# Design review: a minibinder against a Flavobacteriaceae DUF1801 protein

The target was a DUF1801 domain-containing protein from Flavobacteriaceae, possibly represented here by a single domain.

Target sequence: MTIKTIQLQLAEQISNHNKIWGNLLANLDFGNEAPSYWDVKLKPTHIFVDRINKTFTFKNAAFTFDVNSGVSYGDDHSLFTKQLSGRGTFLFINKTIQLQTLILNKALAIQNK

Starting binder, 74 residues: SNFFEGEFDSIEAEIAYLEMLLDIYDQMLSFYSQLGIEIEEETPFQRAIRLYYMEIIKDIMRRIRRAIFILRRQ

Predicted starting complex, target first:
């Protein structure tokens, strides 16, 4: 399995890890408004893979969310994007890889320091 | 007052229900994501349909997360 194939599969599985990304905003203070996470975009070429140790790191995962009072369900969203980095491990399973662990290196510092 | 006034005994019970729903949708999302890994002959059309359903599930989960956040600040 090539490094490029591992990078492609990791990018998909990292960006779709809804539990870790969905929890990023849970403990932040947004005053009278509420956030909602939208997506994560991670380019495969930004993932650095060690296929011997089955580890990876990444930079520039573009995390997108909004902050509003909960009445916005139309097109008018003020989206914010934050670049995040992280690391983890994976397994080879059949002809694919499976994400095993995922750790984000930095909490968001939007309204609290 | 809570987001589902009259349906739950407490704000904590309402949040627990929403977290259960969120977990169910997260399991569905994981199922569709894993299906794309395990299908060796997935066509571009099948992939497009799978990704479309995943986007719908993500939208539902966004709505649930916002509701939980709102309830917790009460």
């Amino acid at each position: 399995m090539t490094i490029k194939t591992i990078q492609l599969q990791l990018a998909e599985q990292i960006s779709n890890h809804n539990k870790i990304w969905g929890n990023l905003l849970a403990n932040l203070d947004f005053g009278n408004e509420a956030p909602s996470y939208w997506d994560v975009k991670l380019k495969p070429t930004h993932i650095f893979v060690d296929r011997i140790n089955k580890t990876f790191t990444f930079k520039n995962a573009a995390f997108t969310f909004d902050v509003n009072s909960g009445v916005s369900y139309g097109d008018d969203h003020s989206l914010f994007t934050k670049q995040l980095s992280g690391r983890g491990t994976f397994l080879f399973i059949n002809k694919t890889i499976q994400l095993q662990t995922l750790i984000l290196n930095k909490a968001l510092a939007i309204q609290n320091k | 007052s809570n987001f589902f006034e009259g349906e739950f005994d407490s704000i904590e019970a309402e949040i627990a229900y929403l977290e259960m729903l969120l977990d169910i949708y997260d399991q569905m999302l994981s199922f569709y994501s894993q299906l794309g890994i395990e299908i060796e002959e997935e066509t571009p059309f099948q992939r497009a349909i799978r990704l479309y359903y995943m986007e719908i599930i993500k939208d539902i989960m966004r709505r649930i997360r916002r509701a939980i956040f709102i309830l917790r600040r009460q």

The starting binder met the target mainly through its second helix. That helix lay against the target's A34–W38 strand, the preceding G31–E33 loop, and helical residues N18 and G22, while D26 on the binder's first helix also reached target N18. Every structure and binding outcome here was computed, with nothing measured experimentally.

Each candidate was made from the best design so far, called the baseline, and compared with it.

## 1. R66E

Binder R66, on the second helix, formed a salt bridge with target D66, hydrogen-bonded to N68 and the A34 backbone, and packed against S36. Changing it to glutamate was predicted to weaken binding, and the candidate had no reliable bound pose. In this arrangement, the mutation probably replaced attraction to target D66 with repulsion.

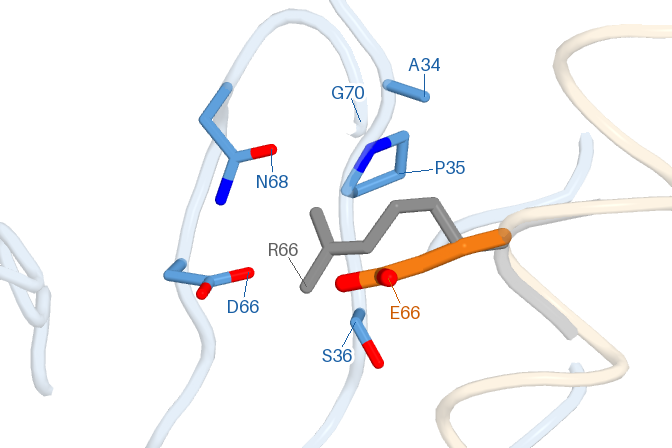
R66E overlaid on the baseline pose near target A34, S36, D66 and N68, with the old side chain gray, the new one orange and target residues blue. Only one of the repeated predictions is pictured each time, with dashes for its possible hydrogen bonds; some don't hold up in repeat predictions, and the text doesn't count them.

## 2. F69I

One turn along, binder F69 rested on a hydrophobic patch formed by target F30, A34 and P35. Isoleucine here was expected to reduce affinity, and no convincing complex emerged. The shorter, branched side chain may have covered too little of the patch with the binder positioned as it was.

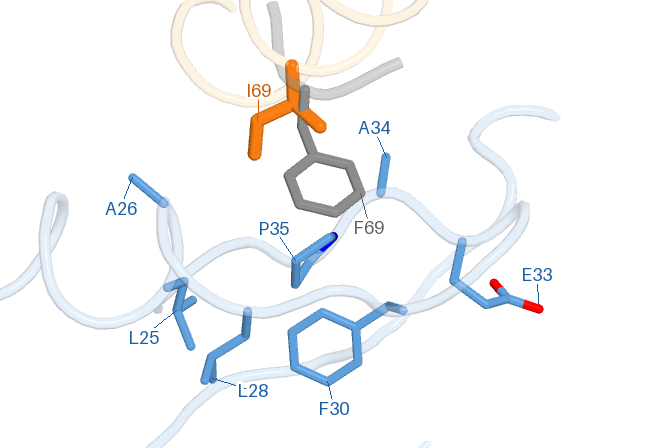
F69I beside target F30, A34 and P35.

## 3. R62H, R66Y and F69L

Binder R62 packed against target Y37 and W38 and made backbone hydrogen bonds with S36 and W38. It was mutated together with R66, the partner of target D66, and F69, which covered the hydrophobic patch.

The combination was predicted to impair binding, leaving the pose uncertain. Altering so much of the strand-facing surface plausibly removed its grip, but no single mutation could be blamed.

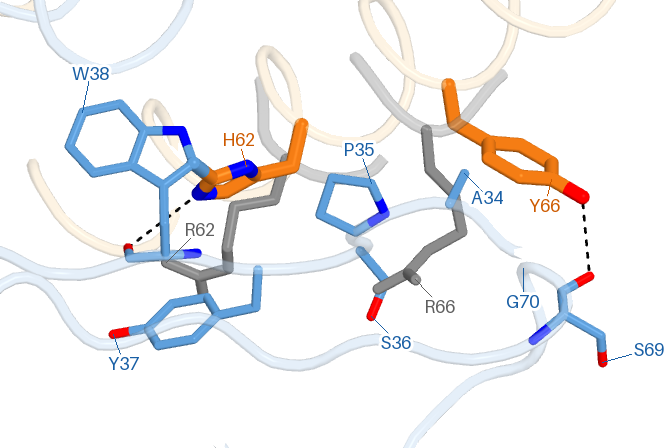
R66Y and R62H along target A34–W38.

## 4. E40N

Binder E40 sat in the loop between the helices and had no persistent contact with the target. The neutral asparagine was predicted to weaken binding, and the binder could not be placed with confidence. The contacts did not explain this result.

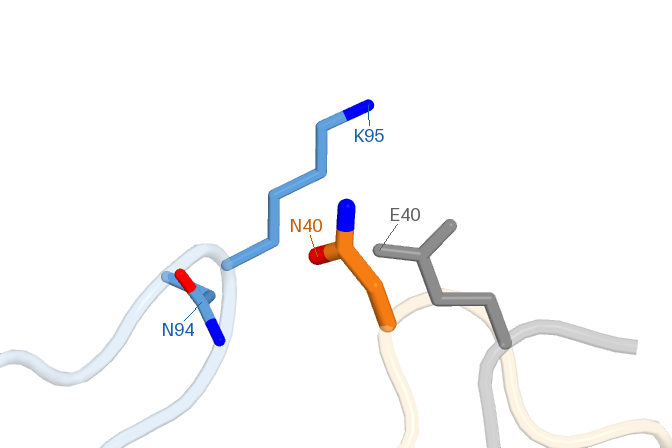
E40N near target N94 and K95.

## 5. L29I

On the binder's first helix, L29 only grazed target N16 and N18. Swapping it for isoleucine was expected to reduce affinity and gave no dependable pose. Isoleucine branches close to the backbone and might have disturbed helix packing, although such faint contacts offered little evidence.

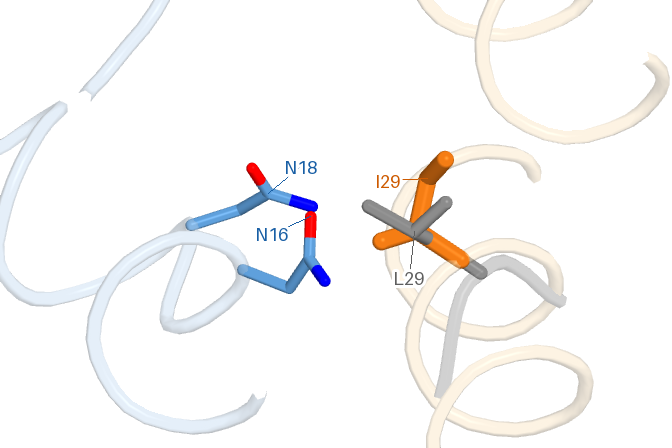
L29I next to target N16 and N18.

## 6. G6P, D26S, M54I and F69R

Binder G6 lay in the N-terminal loop without a steady target contact. D26 packed against target N18, M54 brushed N16, and F69 covered F30, A34 and P35.

Together, the mutations were predicted to impair binding, with no well-defined complex. Placing a charged arginine on the hydrophobic patch was a plausible cause, though the other changes could also have contributed.

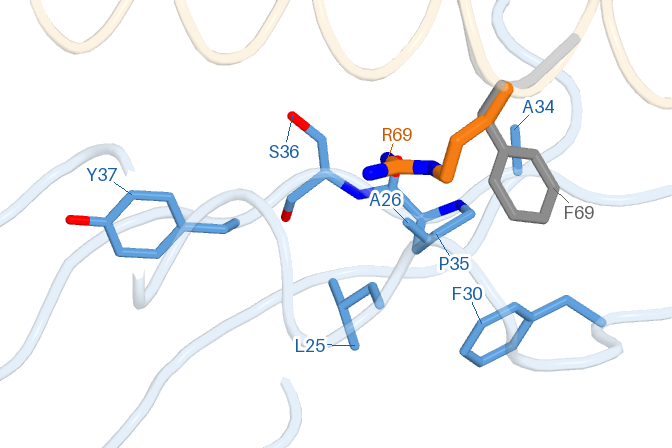
F69R overlaid on the baseline pose near target F30, A34 and P35.

## 7. R50D

Binder R50, early in the second helix, made no lasting target contact. Reversing its charge was predicted to weaken binding, and the pose became unreliable. No lost contact accounted for this, but an aspartate might have been repelled by nearby target E12.

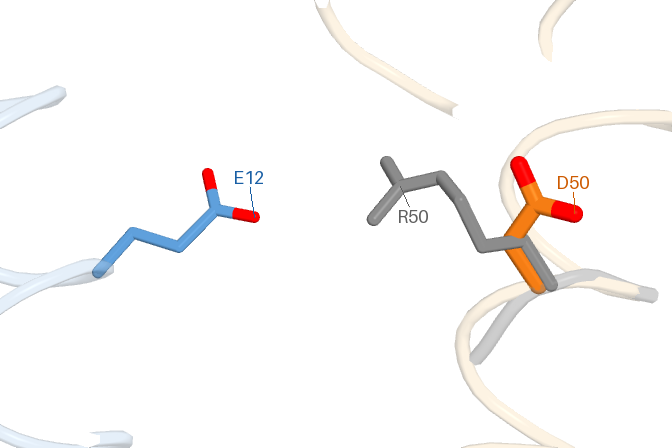
R50D overlaid on the baseline pose near target E12.

## 8. D26R, E40V, R50M and R62K

Of these binder positions, D26 touched target N18 and R62 engaged S36, Y37 and W38, while E40 and R50 had no regular partners.

This candidate was expected to reduce affinity and lacked a credible pose. Lysine kept the charge at position 62 but lost arginine's flat guanidinium group, which suits aromatic neighbors and hydrogen bonding. That may have mattered, although its effect was not isolated.

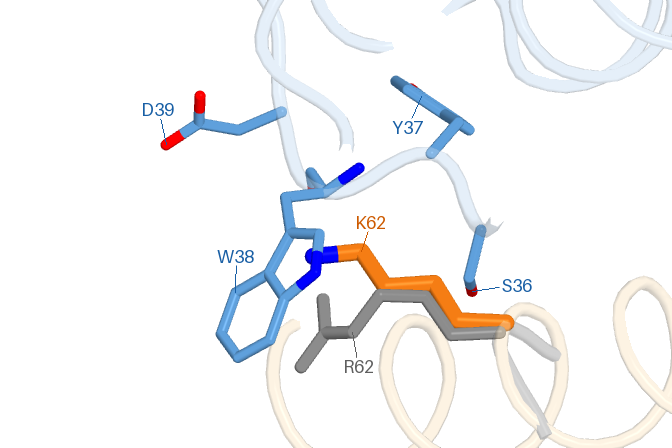
R62K overlaid on the baseline pose beside target S36–D39.

## 9. I39N, E40Y and F69I

Binder I39 and E40, in the connecting loop, had no consistent target contacts, whereas F69 lay on target F30, A34 and P35. The three mutations were predicted to strengthen binding greatly, and this candidate became the baseline.

The binder shifted. Its Y40 packed against target K95 and T96, I69 touched A34, and N39 remained unengaged. Binder R47 gained a salt bridge with target E12, and binder K58 paired with D39 and packed on Y37. Packing was lost between binder M61 and target N18, R62 and W38, and R65 and Y37.

The tyrosine may have supplied a foothold that favored the shifted pose. Because F69I alone had been unfavorable, the gain probably depended on one or both loop mutations.

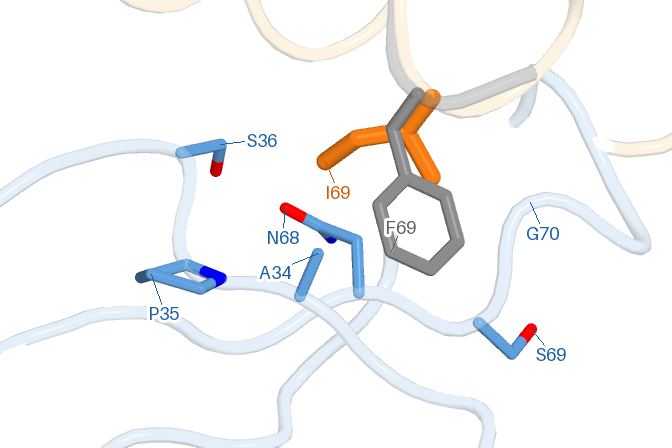
F69I near target A34, P35 and S36, with the previous binder overlaid on the new pose.

## 10. I69T

Binder I69 now packed against target A34. Threonine in its place was predicted to impair binding severely, and no trustworthy pose remained. Threonine is also branched, but smaller and polar, so this contact probably needed more hydrophobic surface than it could provide.

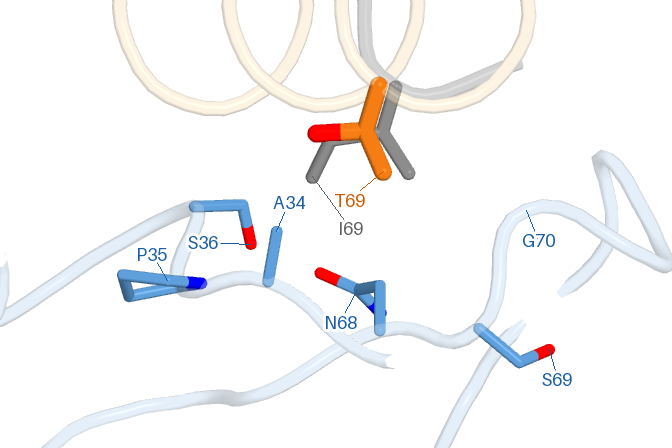
I69T overlaid on the baseline pose near target A34, P35 and S36.

## 11. K58L

Binder K58, on the second helix, lay against target Y37 and formed a salt bridge with D39. Leucine was expected to reduce affinity sharply, with the binder's placement left unresolved. It could offer nonpolar packing but neither lysine's reach nor its charge, which this pose apparently relied on.

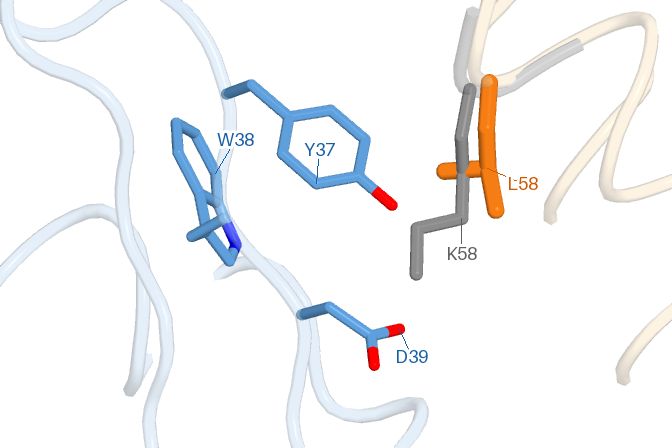
K58L overlaid on the baseline pose beside target Y37, W38 and D39.

## 12. F3L, R63I, R66M and I70M

Binder F3, near the N-terminus, and R63, on the second helix, had no stable target contacts. R66 now packed on target N68 and hydrogen-bonded to the G74 backbone, while binder I70 rested on target G70.

The set was predicted to weaken binding substantially and produced no confident complex. Replacing two arginines with nonpolar residues may have suited this surface poorly, but the individual effects could not be separated.

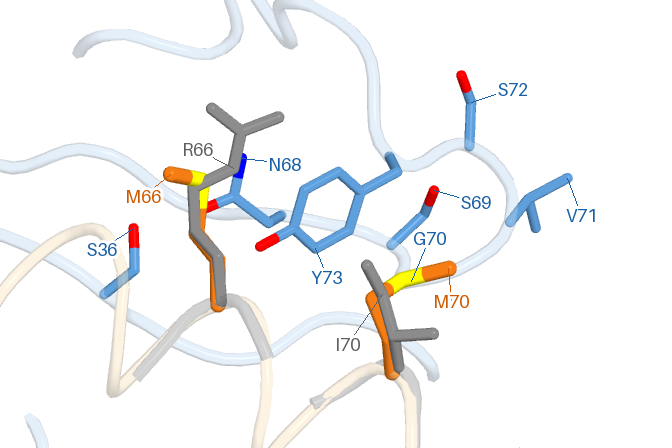
R66M and I70M overlaid on the baseline pose near target N68, G70 and Y73.

## 13. S33V

Binder S33, on the first helix, made only glancing contact with target N16. Valine was predicted to improve binding, and the mutation was carried forward.

V33 packed against target E12, Q13 and N16, probably because its methyl groups could cover the carbon portions of these polar side chains. Binder I37 also gained packing on target Q9, and binder D26 and Q34 formed hydrogen bonds to N18 and Q98, respectively. Binder K58 lost its packing on target Y37, as did R62 on S36.

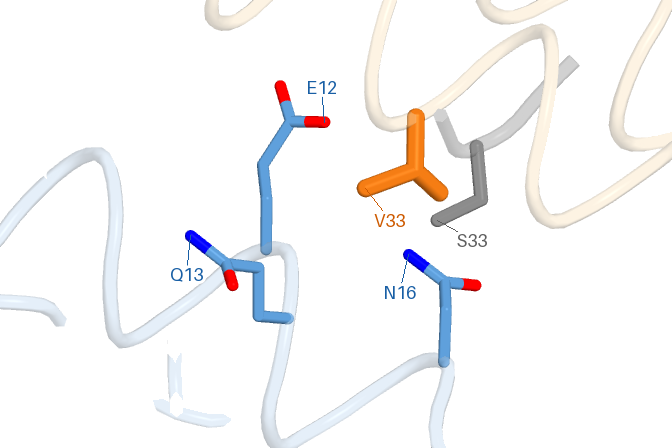
S33V against target E12, Q13 and N16.

## 14. E7N

Binder E7 lay in the N-terminal loop, away from the target. Asparagine left predicted binding essentially unchanged, so the baseline was retained. The new residue made no steady contact either, consistent with a position outside the interface.

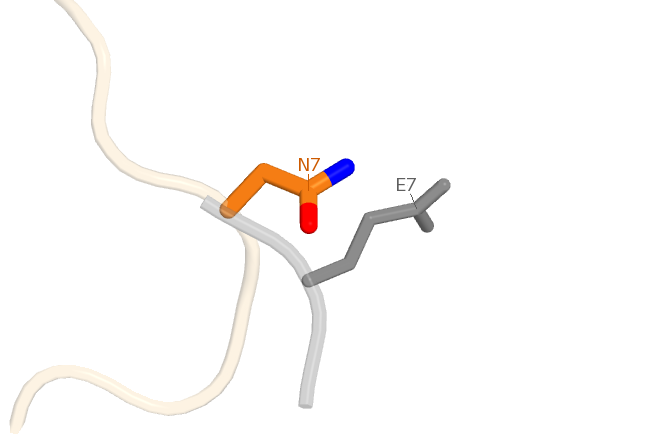
E7N, with no target residue close enough to be shown.

## 15. R66E

By this point, binder R66 only skimmed target S36, N68, Y73, G74 and D75. Glutamate was expected to enhance affinity, and this candidate took over as the baseline.

E66 hydrogen-bonded to target N68. Elsewhere, binder D23 gained a salt bridge with target K19, D26 exchanged its hydrogen bond to N18 for packing on K19, and R62 regained packing on S36.

The same mutation had been unfavorable in candidate 1. The likely difference was that the arginine no longer paired with target D66, so there was little to lose by replacing it.

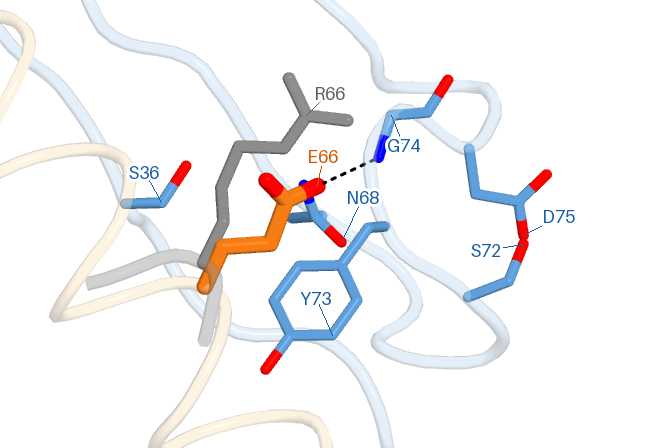
R66E near target S36, N68 and Y73–D75.

## 16. G6K, E38Q, F45E and R65Q

Binder G6 and F45 had no sustained target contacts, and E38, at the end of the first helix, lightly touched target T96. R65 hydrogen-bonded to target N18 and the S36 backbone and packed on S36 and W38. The combination was predicted to strengthen binding and was kept.

The pose moved again. Binder Q65 packed against target K19, G22 and W38 and hydrogen-bonded to N23 and the K19 backbone. K6 and E45 stayed unengaged, and Q38 still only brushed T96. Binder L22 and M54 gained packing on target K19 and N16, respectively, and Q34 switched its hydrogen bond from Q98 to Q13. The salt bridges from binder R47 and R50 to target E12 were lost.

A neutral glutamine may have fitted beside target K19 better than arginine, though the gain could be credited only to the whole set.

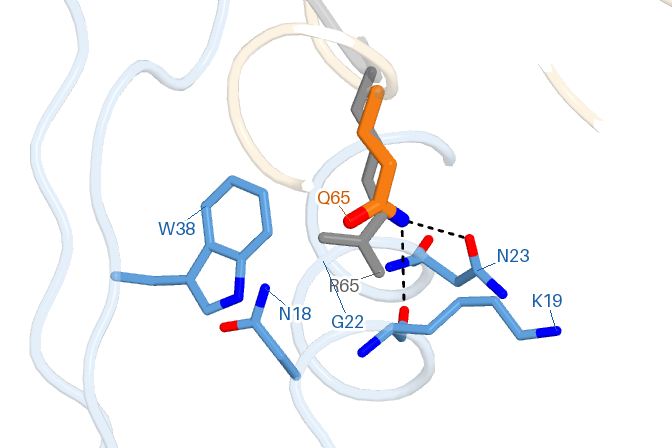
R65Q among target N18, K19, G22, N23 and W38, with the previous binder overlaid on the new pose.

## The final design

Candidate 16 was the best overall, with a confidently modelled interface and far stronger predicted binding than the start. It carried G6K, S33V, E38Q, I39N, E40Y, F45E, R65Q, R66E and F69I.

Final sequence: SNFFEKEFDSIEAEIAYLEMLLDIYDQMLSFYVQLGIQNYEETPEQRAIRLYYMEIIKDIMRRIQEAIIILRRQ

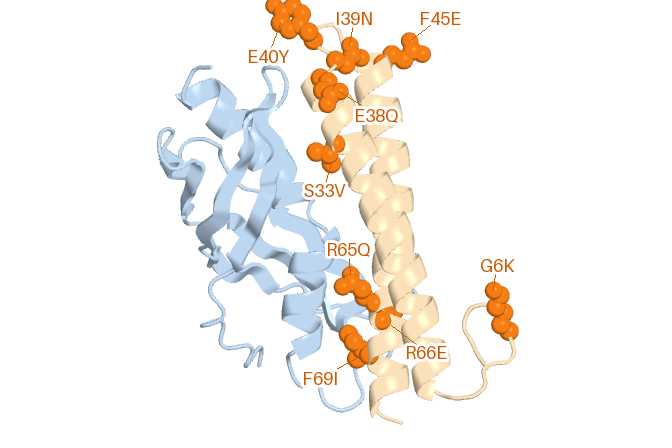
The final complex, with the target pale blue, the binder pale orange and side chains that differ from the start shown as orange spheres.

## What this target wants

The predictions favored a binder that engaged the target with both helices. On the first, they favored nonpolar V33 and I37 against the target's Q9–N16 helix, with Q34 hydrogen-bonding to Q13. Acidic D23 and D26, supported by L22, met target K19. Of these, only V33 was tested alone.

On the second helix, they favored a long, polar K58, which finished against target N16 and N18, flanked by nonpolar M54 and M61. Binder R62 and R63 held the target's S36–W38 strand, the amide of Q65 bonded to K19 and N23, hydrophobic I69 covered A26 and P35, and R73 bonded to the G31–E33 backbone. Binder Y40 and E66 arrived with predicted gains but were not among the final contacts.

The predictions argued against leucine at binder position 58, threonine at 69, and, in the starting pose, isoleucine at 29, asparagine at 40 and aspartate at 50. These preferences may depend on the pose, as R66E showed: it was disfavored while the arginine held a salt bridge and favored after the binder had moved.